# Fitting a minibinder to the greasy face of an SRPBCC protein

A phenylalanine on a target loop reaches into the binder, where side chains from two helices surround it. Beside that loop runs a target helix rich in oily residues, with lysines and an arginine among them. The target is a ligand-binding SRPBCC domain-containing protein from the FCB group of bacteria, and the binder is a 90-residue, four-helix design. Every structure and outcome here is computed, with no affinity measured.

Target sequence: MLHCLHYKTKLKIDIDTAWEFFSDPKNLNIITPPDLSFEIISGAERKMYPGQIIIYKITPFPFLRTYWITEITHVVPKKLFVDEQRFGPYKFWHHKHIFEETPDGTIVEDIVHYLLPFGIVGKLANRVLISKRLKYIFDFRKMKLNELFNK

Starting binder: QSFSEEELEQFADLLIYLAYRIQYGDDYLDVDEEQKDYIRLLERYLKELVSNNSDEELYSEVKEFAKKQGLSDEEAKEIFDLFMKFKKKQ

Folding the sequences together gives this model.
Amino acid sequence: MLHCLHYKTKLKIDIDTAWEFFSDPKNLNIITPPDLSFEIISGAERKMYPGQIIIYKITPFPFLRTYWITEITHVVPKKLFVDEQRFGPYKFWHHKHIFEETPDGTIVEDIVHYLLPFGIVGKLANRVLISKRLKYIFDFRKMKLNELFNK
Amino acid sequence: QSFSEEELEQFADLLIYLAYRIQYGDDYLDVDEEQKDYIRLLERYLKELVSNNSDEELYSEVKEFAKKQGLSDEEAKEIFDLFMKFKKKQ
Repeated sequence: MLHCLHYKTKLKIDIDTAWEFFSDPKNLNIITPPDLSFEIISGAERKMYPGQIIIYKITPFPFLRTYWITEITHVVPKKLFVDEQRFGPYKFWHHKHIFEETPDGTIVEDIVHYLLPFGIVGKLANRVLISKRLKYIFDFRKMKLNELFNK
Repeated sequence: QSFSEEELEQFADLLIYLAYRIQYGDDYLDVDEEQKDYIRLLERYLKELVSNNSDEELYSEVKEFAKKQGLSDEEAKEIFDLFMKFKKKQ
């Protein structure tokens, strides 16, 4: 079953400032909970471009530490970028980062479509663990972005 | 009879671990010592579940758990079959 997470954050910064922050893969660490052991291994030396491979090392479960290899598949400056998993713990991962300029700032929208492996076990894991963990990640992201840009 | 939120999360971890173990054995893990301790805990729970229950008792427990999680009887059977695969390898 394809799951979907949809999250919006309104920021009191202009579109250029928002794009500059989000289009730099190294800034992902700033808005990711530190207790997830999210580590950039390679590929983040420059701003996002289509075809970019970024390699992370992550701990998706307490018993597993593994590589997560993503490709930035689409980049439309100040509008959109997409990352998709090429190797990792998901069966499917597609993350749209959407940017909209408003009179008062910028809306940043995250749309994640994902599947977990292992059929029924994956469905259960999502219901009990993974959806809650992803909610925690994006709640932390929203809280941190508000701290950085809306004080 | 009732499960705490933490107990439900631990059981979900157990099932995910079991699926990984069946699919990949020991070769997928790049873990530190704390993670190894957690794996030992999960292995102990798996052994206790299959050793201390008849197959019928375990199936009944899996069905009750699955019902609480909104899973069908067919989905409960799939989970039960994972435990039976583990038991056969013991």

Each step swaps binder residues in the baseline, the best design so far.

## Binder helix 4

How does a variant with E78R and L82F compare with the starting baseline? It is predicted to bind more tightly. Both swaps lie in helix 4. R78 rests against target I120, as the glutamate did, while F82 settles onto target V121, which the leucine only grazed. The larger ring plausibly fills a gap, though binder Y20 also gains a hydrogen bond to the backbone of target P89. Both swaps carry forward.

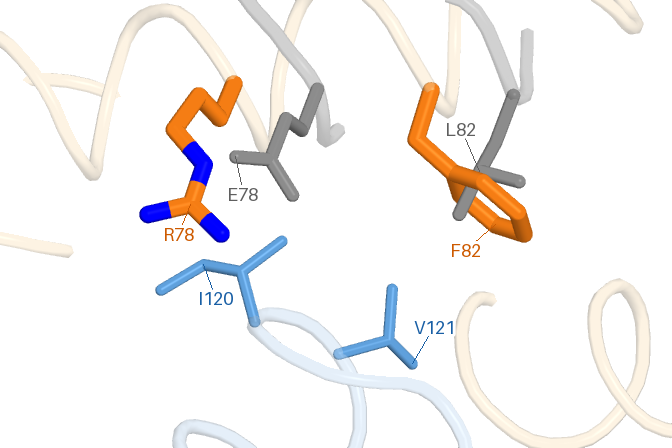
E78R and L82F beside target I120 and V121, with old side chains gray, new ones orange and target residues blue. These views use one predicted model apiece and draw its polar contacts as dashes; the description keeps to bonds found in a majority of the models.

## Along the target helix

If the baseline acquires D13L and K77R, which way does binding move? Sharply downward, the prediction says. D13 in helix 1 only brushes target F63 and L129, and K77 in helix 4 has no lasting contact. The variant cannot be placed reliably, and those sparse contacts don't explain why.

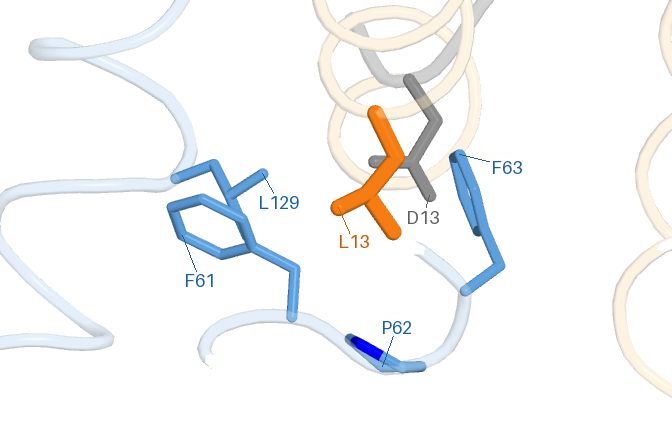
D13L with target F61, P62, F63 and L129.

Does D13L with Q69T leave binding unchanged? No, predicted binding goes down. L13 now leans on target L129. In helix 3, T69 keeps the glutamine's backbone hydrogen bond to target R127 but loses its packing against target L124. The new oily contact may not repay the lost one. Neither D13L pair is kept.

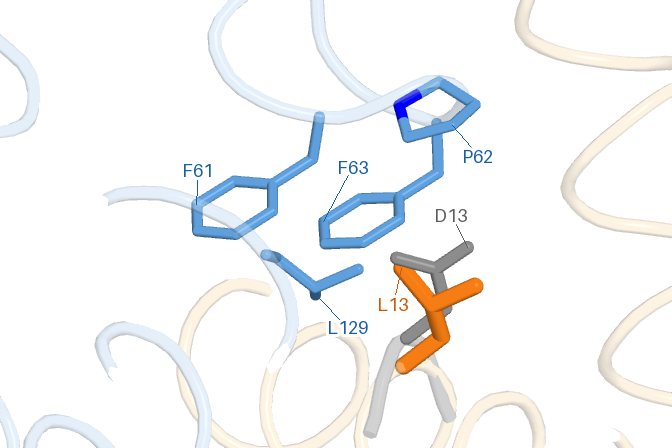
D13L near target F61, P62, F63 and L129.

Do A12V and L71F do anything to binding? Yes, they greatly strengthen it in the model. In helix 1, A12 touches only target V128, whereas valine also reaches L124, A125 and L129. In the loop after helix 3, L71 meets target K123 and R127, and phenylalanine adds I120 and L124. Fuller coverage of the oily helix seems to outweigh lost polar contacts, including binder D30's salt bridge to target K57. Both swaps join the baseline.

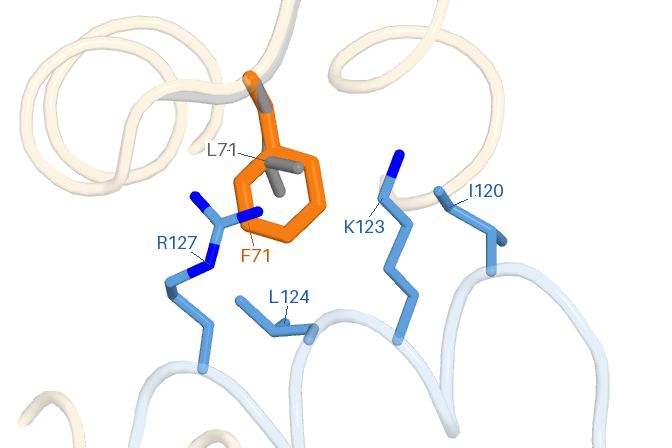
L71F with target I120, K123, L124 and R127.

## Around the target's F63 loop

How does the E34L and F86Y variant bind? More weakly than the baseline, by prediction. Neither original residue, in helices 2 and 4 respectively, holds a steady contact. L34 just skims target P62 and Y86 gains nothing. Binder Y20 trades packing on target F63 for the hydrogen bond to P89, and binder D30 regains its salt bridge, perhaps a poor exchange. The baseline stays.

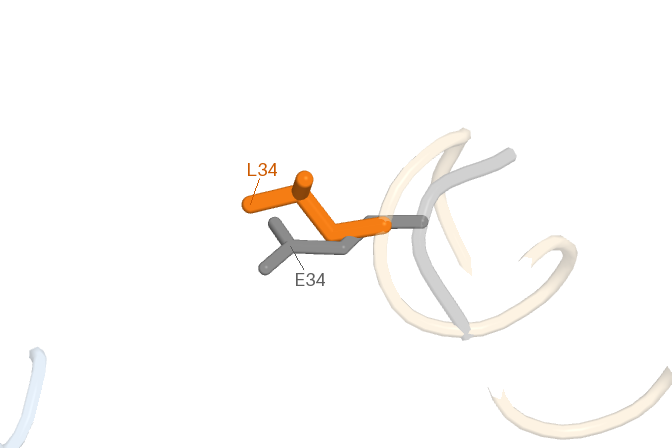
E34L, with no target residue near enough to draw.

Where would Y28R and V31M take binding? Downward, most likely. Both sit in the loop after helix 1. Arginine gives up the tyrosine's light touch on target L64 and T66, while methionine, like valine, hardly reaches target F63. Binder Y20 also slips off target F61 and F63, and binder Q35 off target L64, suggesting a looser hold on the loop. The pair is dropped.

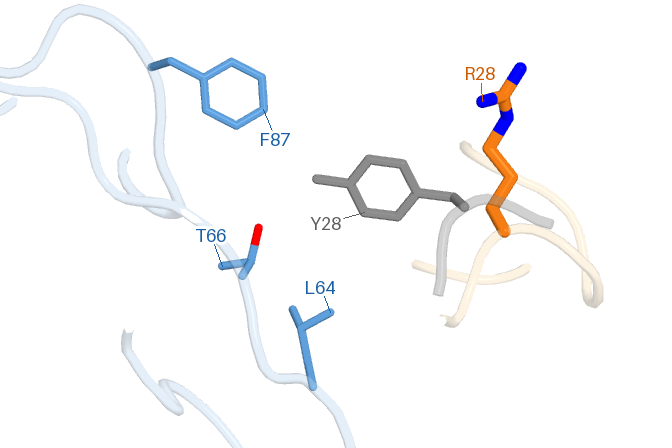
Y28R with target L64, T66 and F87.

Is binding the same after Q35F and I39V in helix 2? No, it is predicted to fall steeply. Q35 lies against target F63 and L64, while phenylalanine covers P62 and F63. The shorter V39 loses the isoleucine's contact with target F63, as does binder Y38. A new ring apparently cannot make up for a disturbed pocket, and neither swap stays.

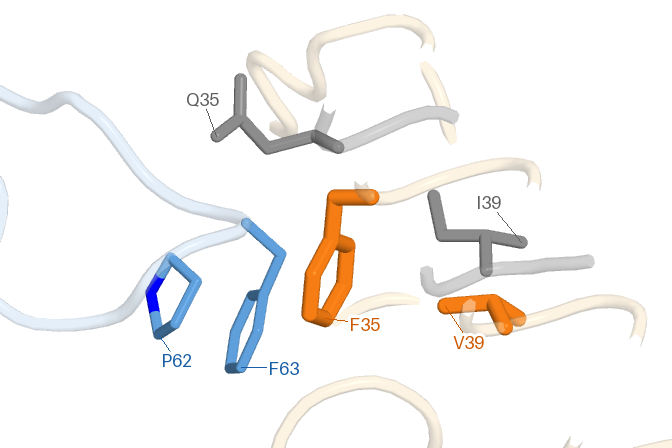
Q35F and I39V with target P62 and F63, the old binder overlaid on the new pose.

Do L29E and L42I have any effect? Yes, they badly weaken modelled binding, leaving no trustworthy pose. Loop residue L29 grazes target L64, and L42 in helix 2 presses on target F63. A charge beside an oily patch could be costly, as could branching nearer the backbone in the pocket wall. The baseline holds.

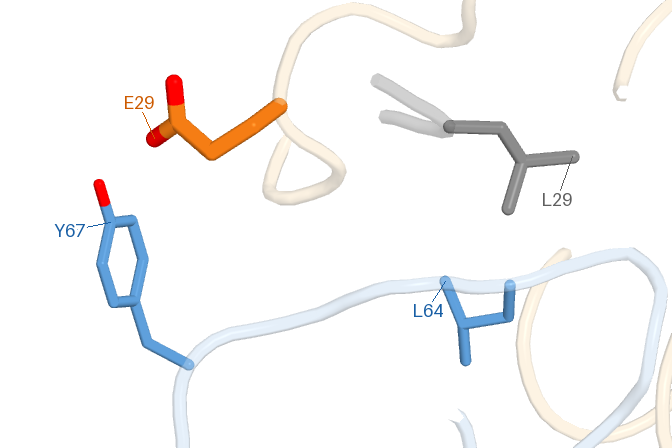
L29E with target L64 and Y67, the variant overlaid on the earlier design's pose.

## Binder helices 1 and 4

How does a variant with D13K and R78E fare? Its predicted binding is far weaker. K13 packs against target F63 and L129, which aspartate only brushed, and the restored E78 still touches target I120. Binder Y20 leaves target F61 and F63 for P89, and binder Q35 loses target L64. Lysine may crowd the loop, but the reversion could matter too. Both are discarded.

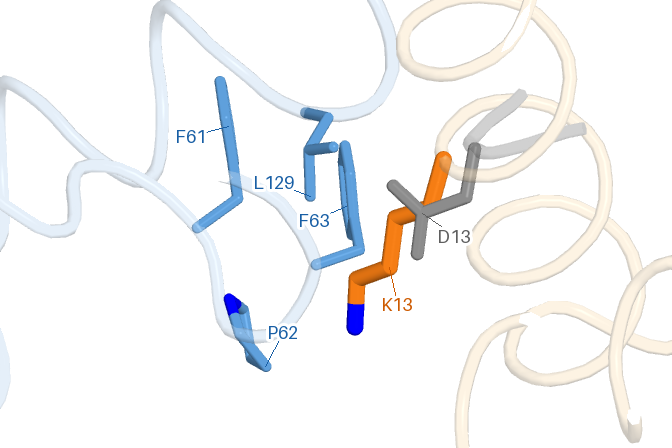
D13K with target F61, P62, F63 and L129.

Suppose the baseline takes Q23V and R78I: which way does binding go? Far down, in the prediction. V23 in helix 1 keeps the glutamine's contact with target F118, and I78 keeps the arginine's with target I120. The contacts don't account for the loss, but greasier side chains are evidently no guarantee. Neither is retained.

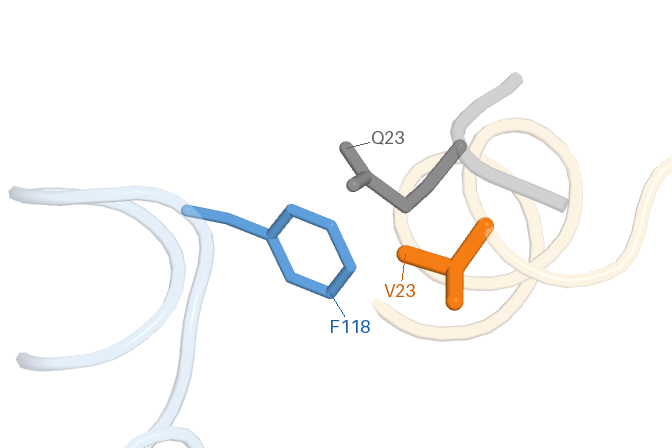
Q23V with target F118, the old binder overlaid on the new pose.

Do E75Q and F82Y in helix 4 leave binding as it is? No, computed binding plunges, and the pose becomes uncertain. E75 packs on target I120 and forms a salt bridge with target K123, which neutral glutamine cannot do. Tyrosine adds a hydroxyl to the ring that sits on oily target V121. Either could hurt, and the baseline stands.

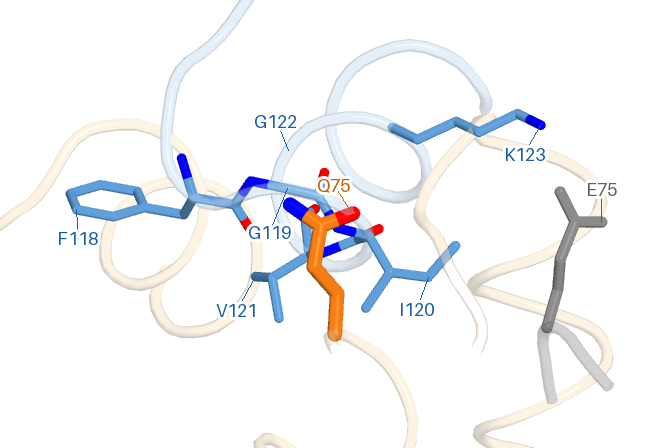
E75Q near target I120, V121 and K123, the variant overlaid on the earlier design's pose.

## Between the target's loop and helix

Do E9Q and I16R in helix 1 change anything? Yes, predicted binding is much weaker, with no dependable pose. E9 lies against target L129, while I16 bridges target F61, F63, V121 and A125. Burying arginine's charge in that oily junction seems the likelier problem, though the swaps are not tested apart. Both are set aside.

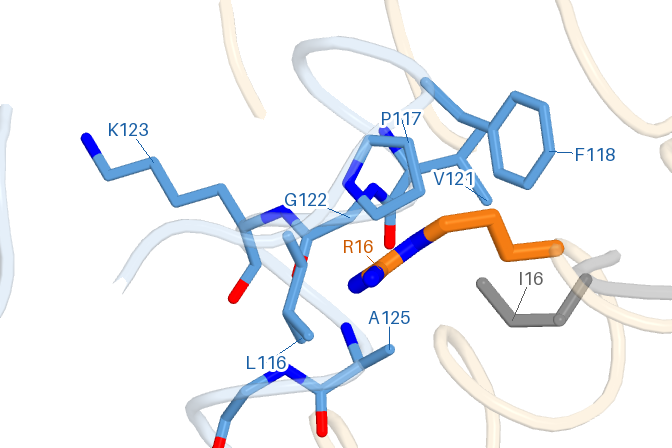
I16R near target F118, V121 and A125, the variant overlaid on the earlier design's pose.

How does the I16W and E75R variant compare? It is expected to bind far more weakly, and it too lacks a credible pose. Tryptophan is oily but may be too bulky for the junction that isoleucine fills. R75 replaces the salt bridge to target K123 with a potentially repelling charge. The baseline is unchanged.

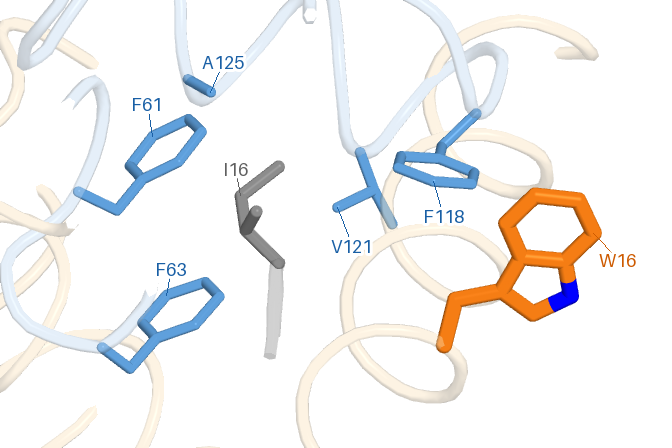
I16W with target F61, F63, F118, V121 and A125, the variant overlaid on the earlier design's pose.

## The flanks of the target helix

With L15V and F71W, where does binding head? Steeply downward, most likely, and the placement is unreliable. L15 in helix 1 lightly touches target V121 and L124, while F71 nestles among target I120, K123, L124 and R127. Tryptophan may overfill that niche, or valine may support helix 1 less well. Neither carries forward.

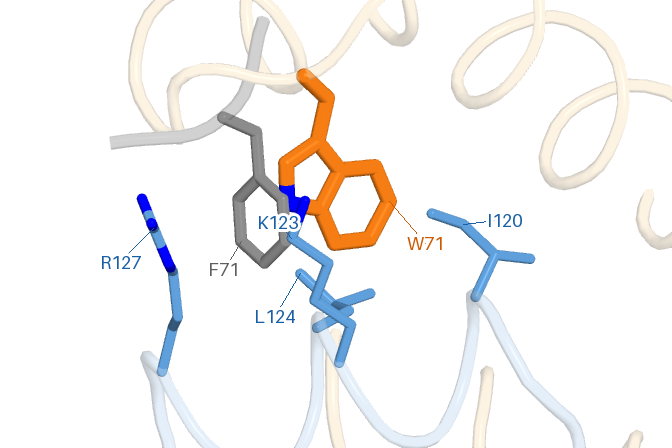
F71W with target I120, K123, L124 and R127.

Is binding unaffected by L8Y and R78K? No, the prediction drops heavily. In helix 1, tyrosine loses the leucine's contact with target V128, while K78 keeps both the positive charge and the contact with target I120. The lost packing is the visible suspect, although every pair that replaces R78 fares badly. The baseline remains.

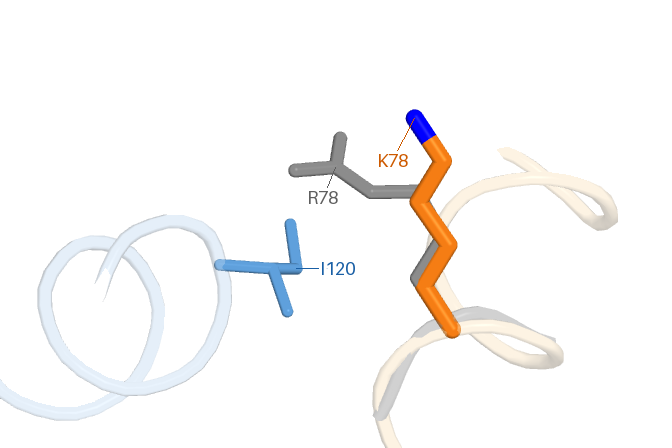
R78K with target I120.

Do E9D and F71L make a difference? Yes, they greatly weaken modelled binding. D9 still meets target L129, but L71 keeps only target K123 and R127, giving up I120 and L124. Binder E5 also loses its salt bridge to target K132. This fits the idea that the ring at 71 matters, without isolating it. The pair is not kept.

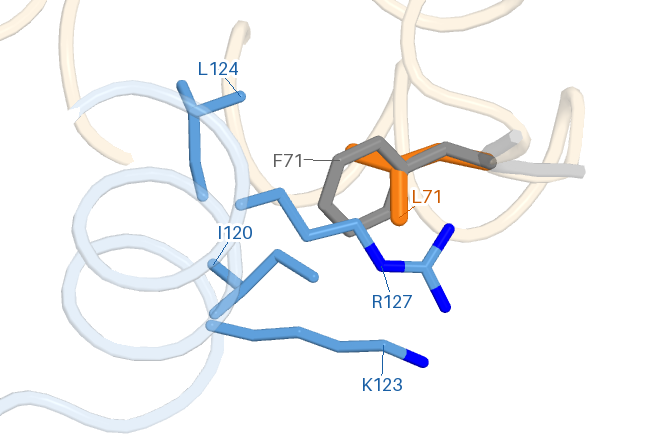
F71L with target I120, K123, L124 and R127.

## What this target wants

The best design carries A12V, L71F, E78R and L82F, and is predicted to bind far better than the start, with a confidently modelled interface.

Final binder: QSFSEEELEQFVDLLIYLAYRIQYGDDYLDVDEEQKDYIRLLERYLKELVSNNSDEELYSEVKEFAKKQGFSDEEAKRIFDFFMKFKKKQ

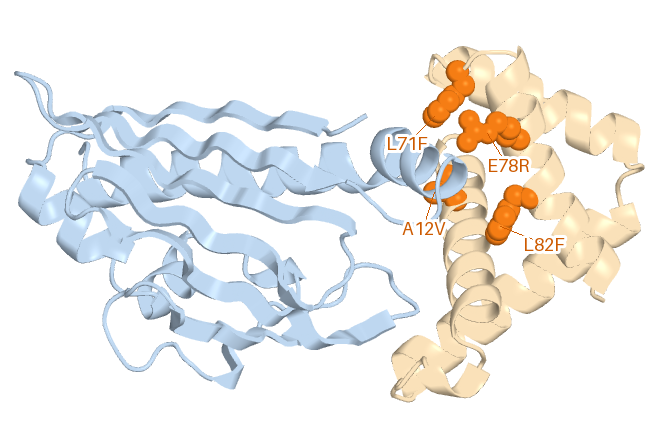
The final complex, with the target pale blue, the binder pale orange and side chains that differ from the start as orange spheres.

Because the swaps come in pairs, individual preferences are inferences. The predictions favor enclosing target F63 with the binder's aromatic Y17, Y20 and Y38 and aliphatic I16, I39 and L42, with Q35 alongside. Along the target helix, they favor close-fitting oily side chains: leucine at binder position 8, valine at 12, and phenylalanine at 71 and 82. At the edges, they favor keeping binder E5 and E75 opposite target K132 and K123, and binder R78 against target I120.

They argue against charge or great bulk at binder position 16, resizing the ring at 71, trimming the F63 pocket, and replacing D13 just to gain a contact.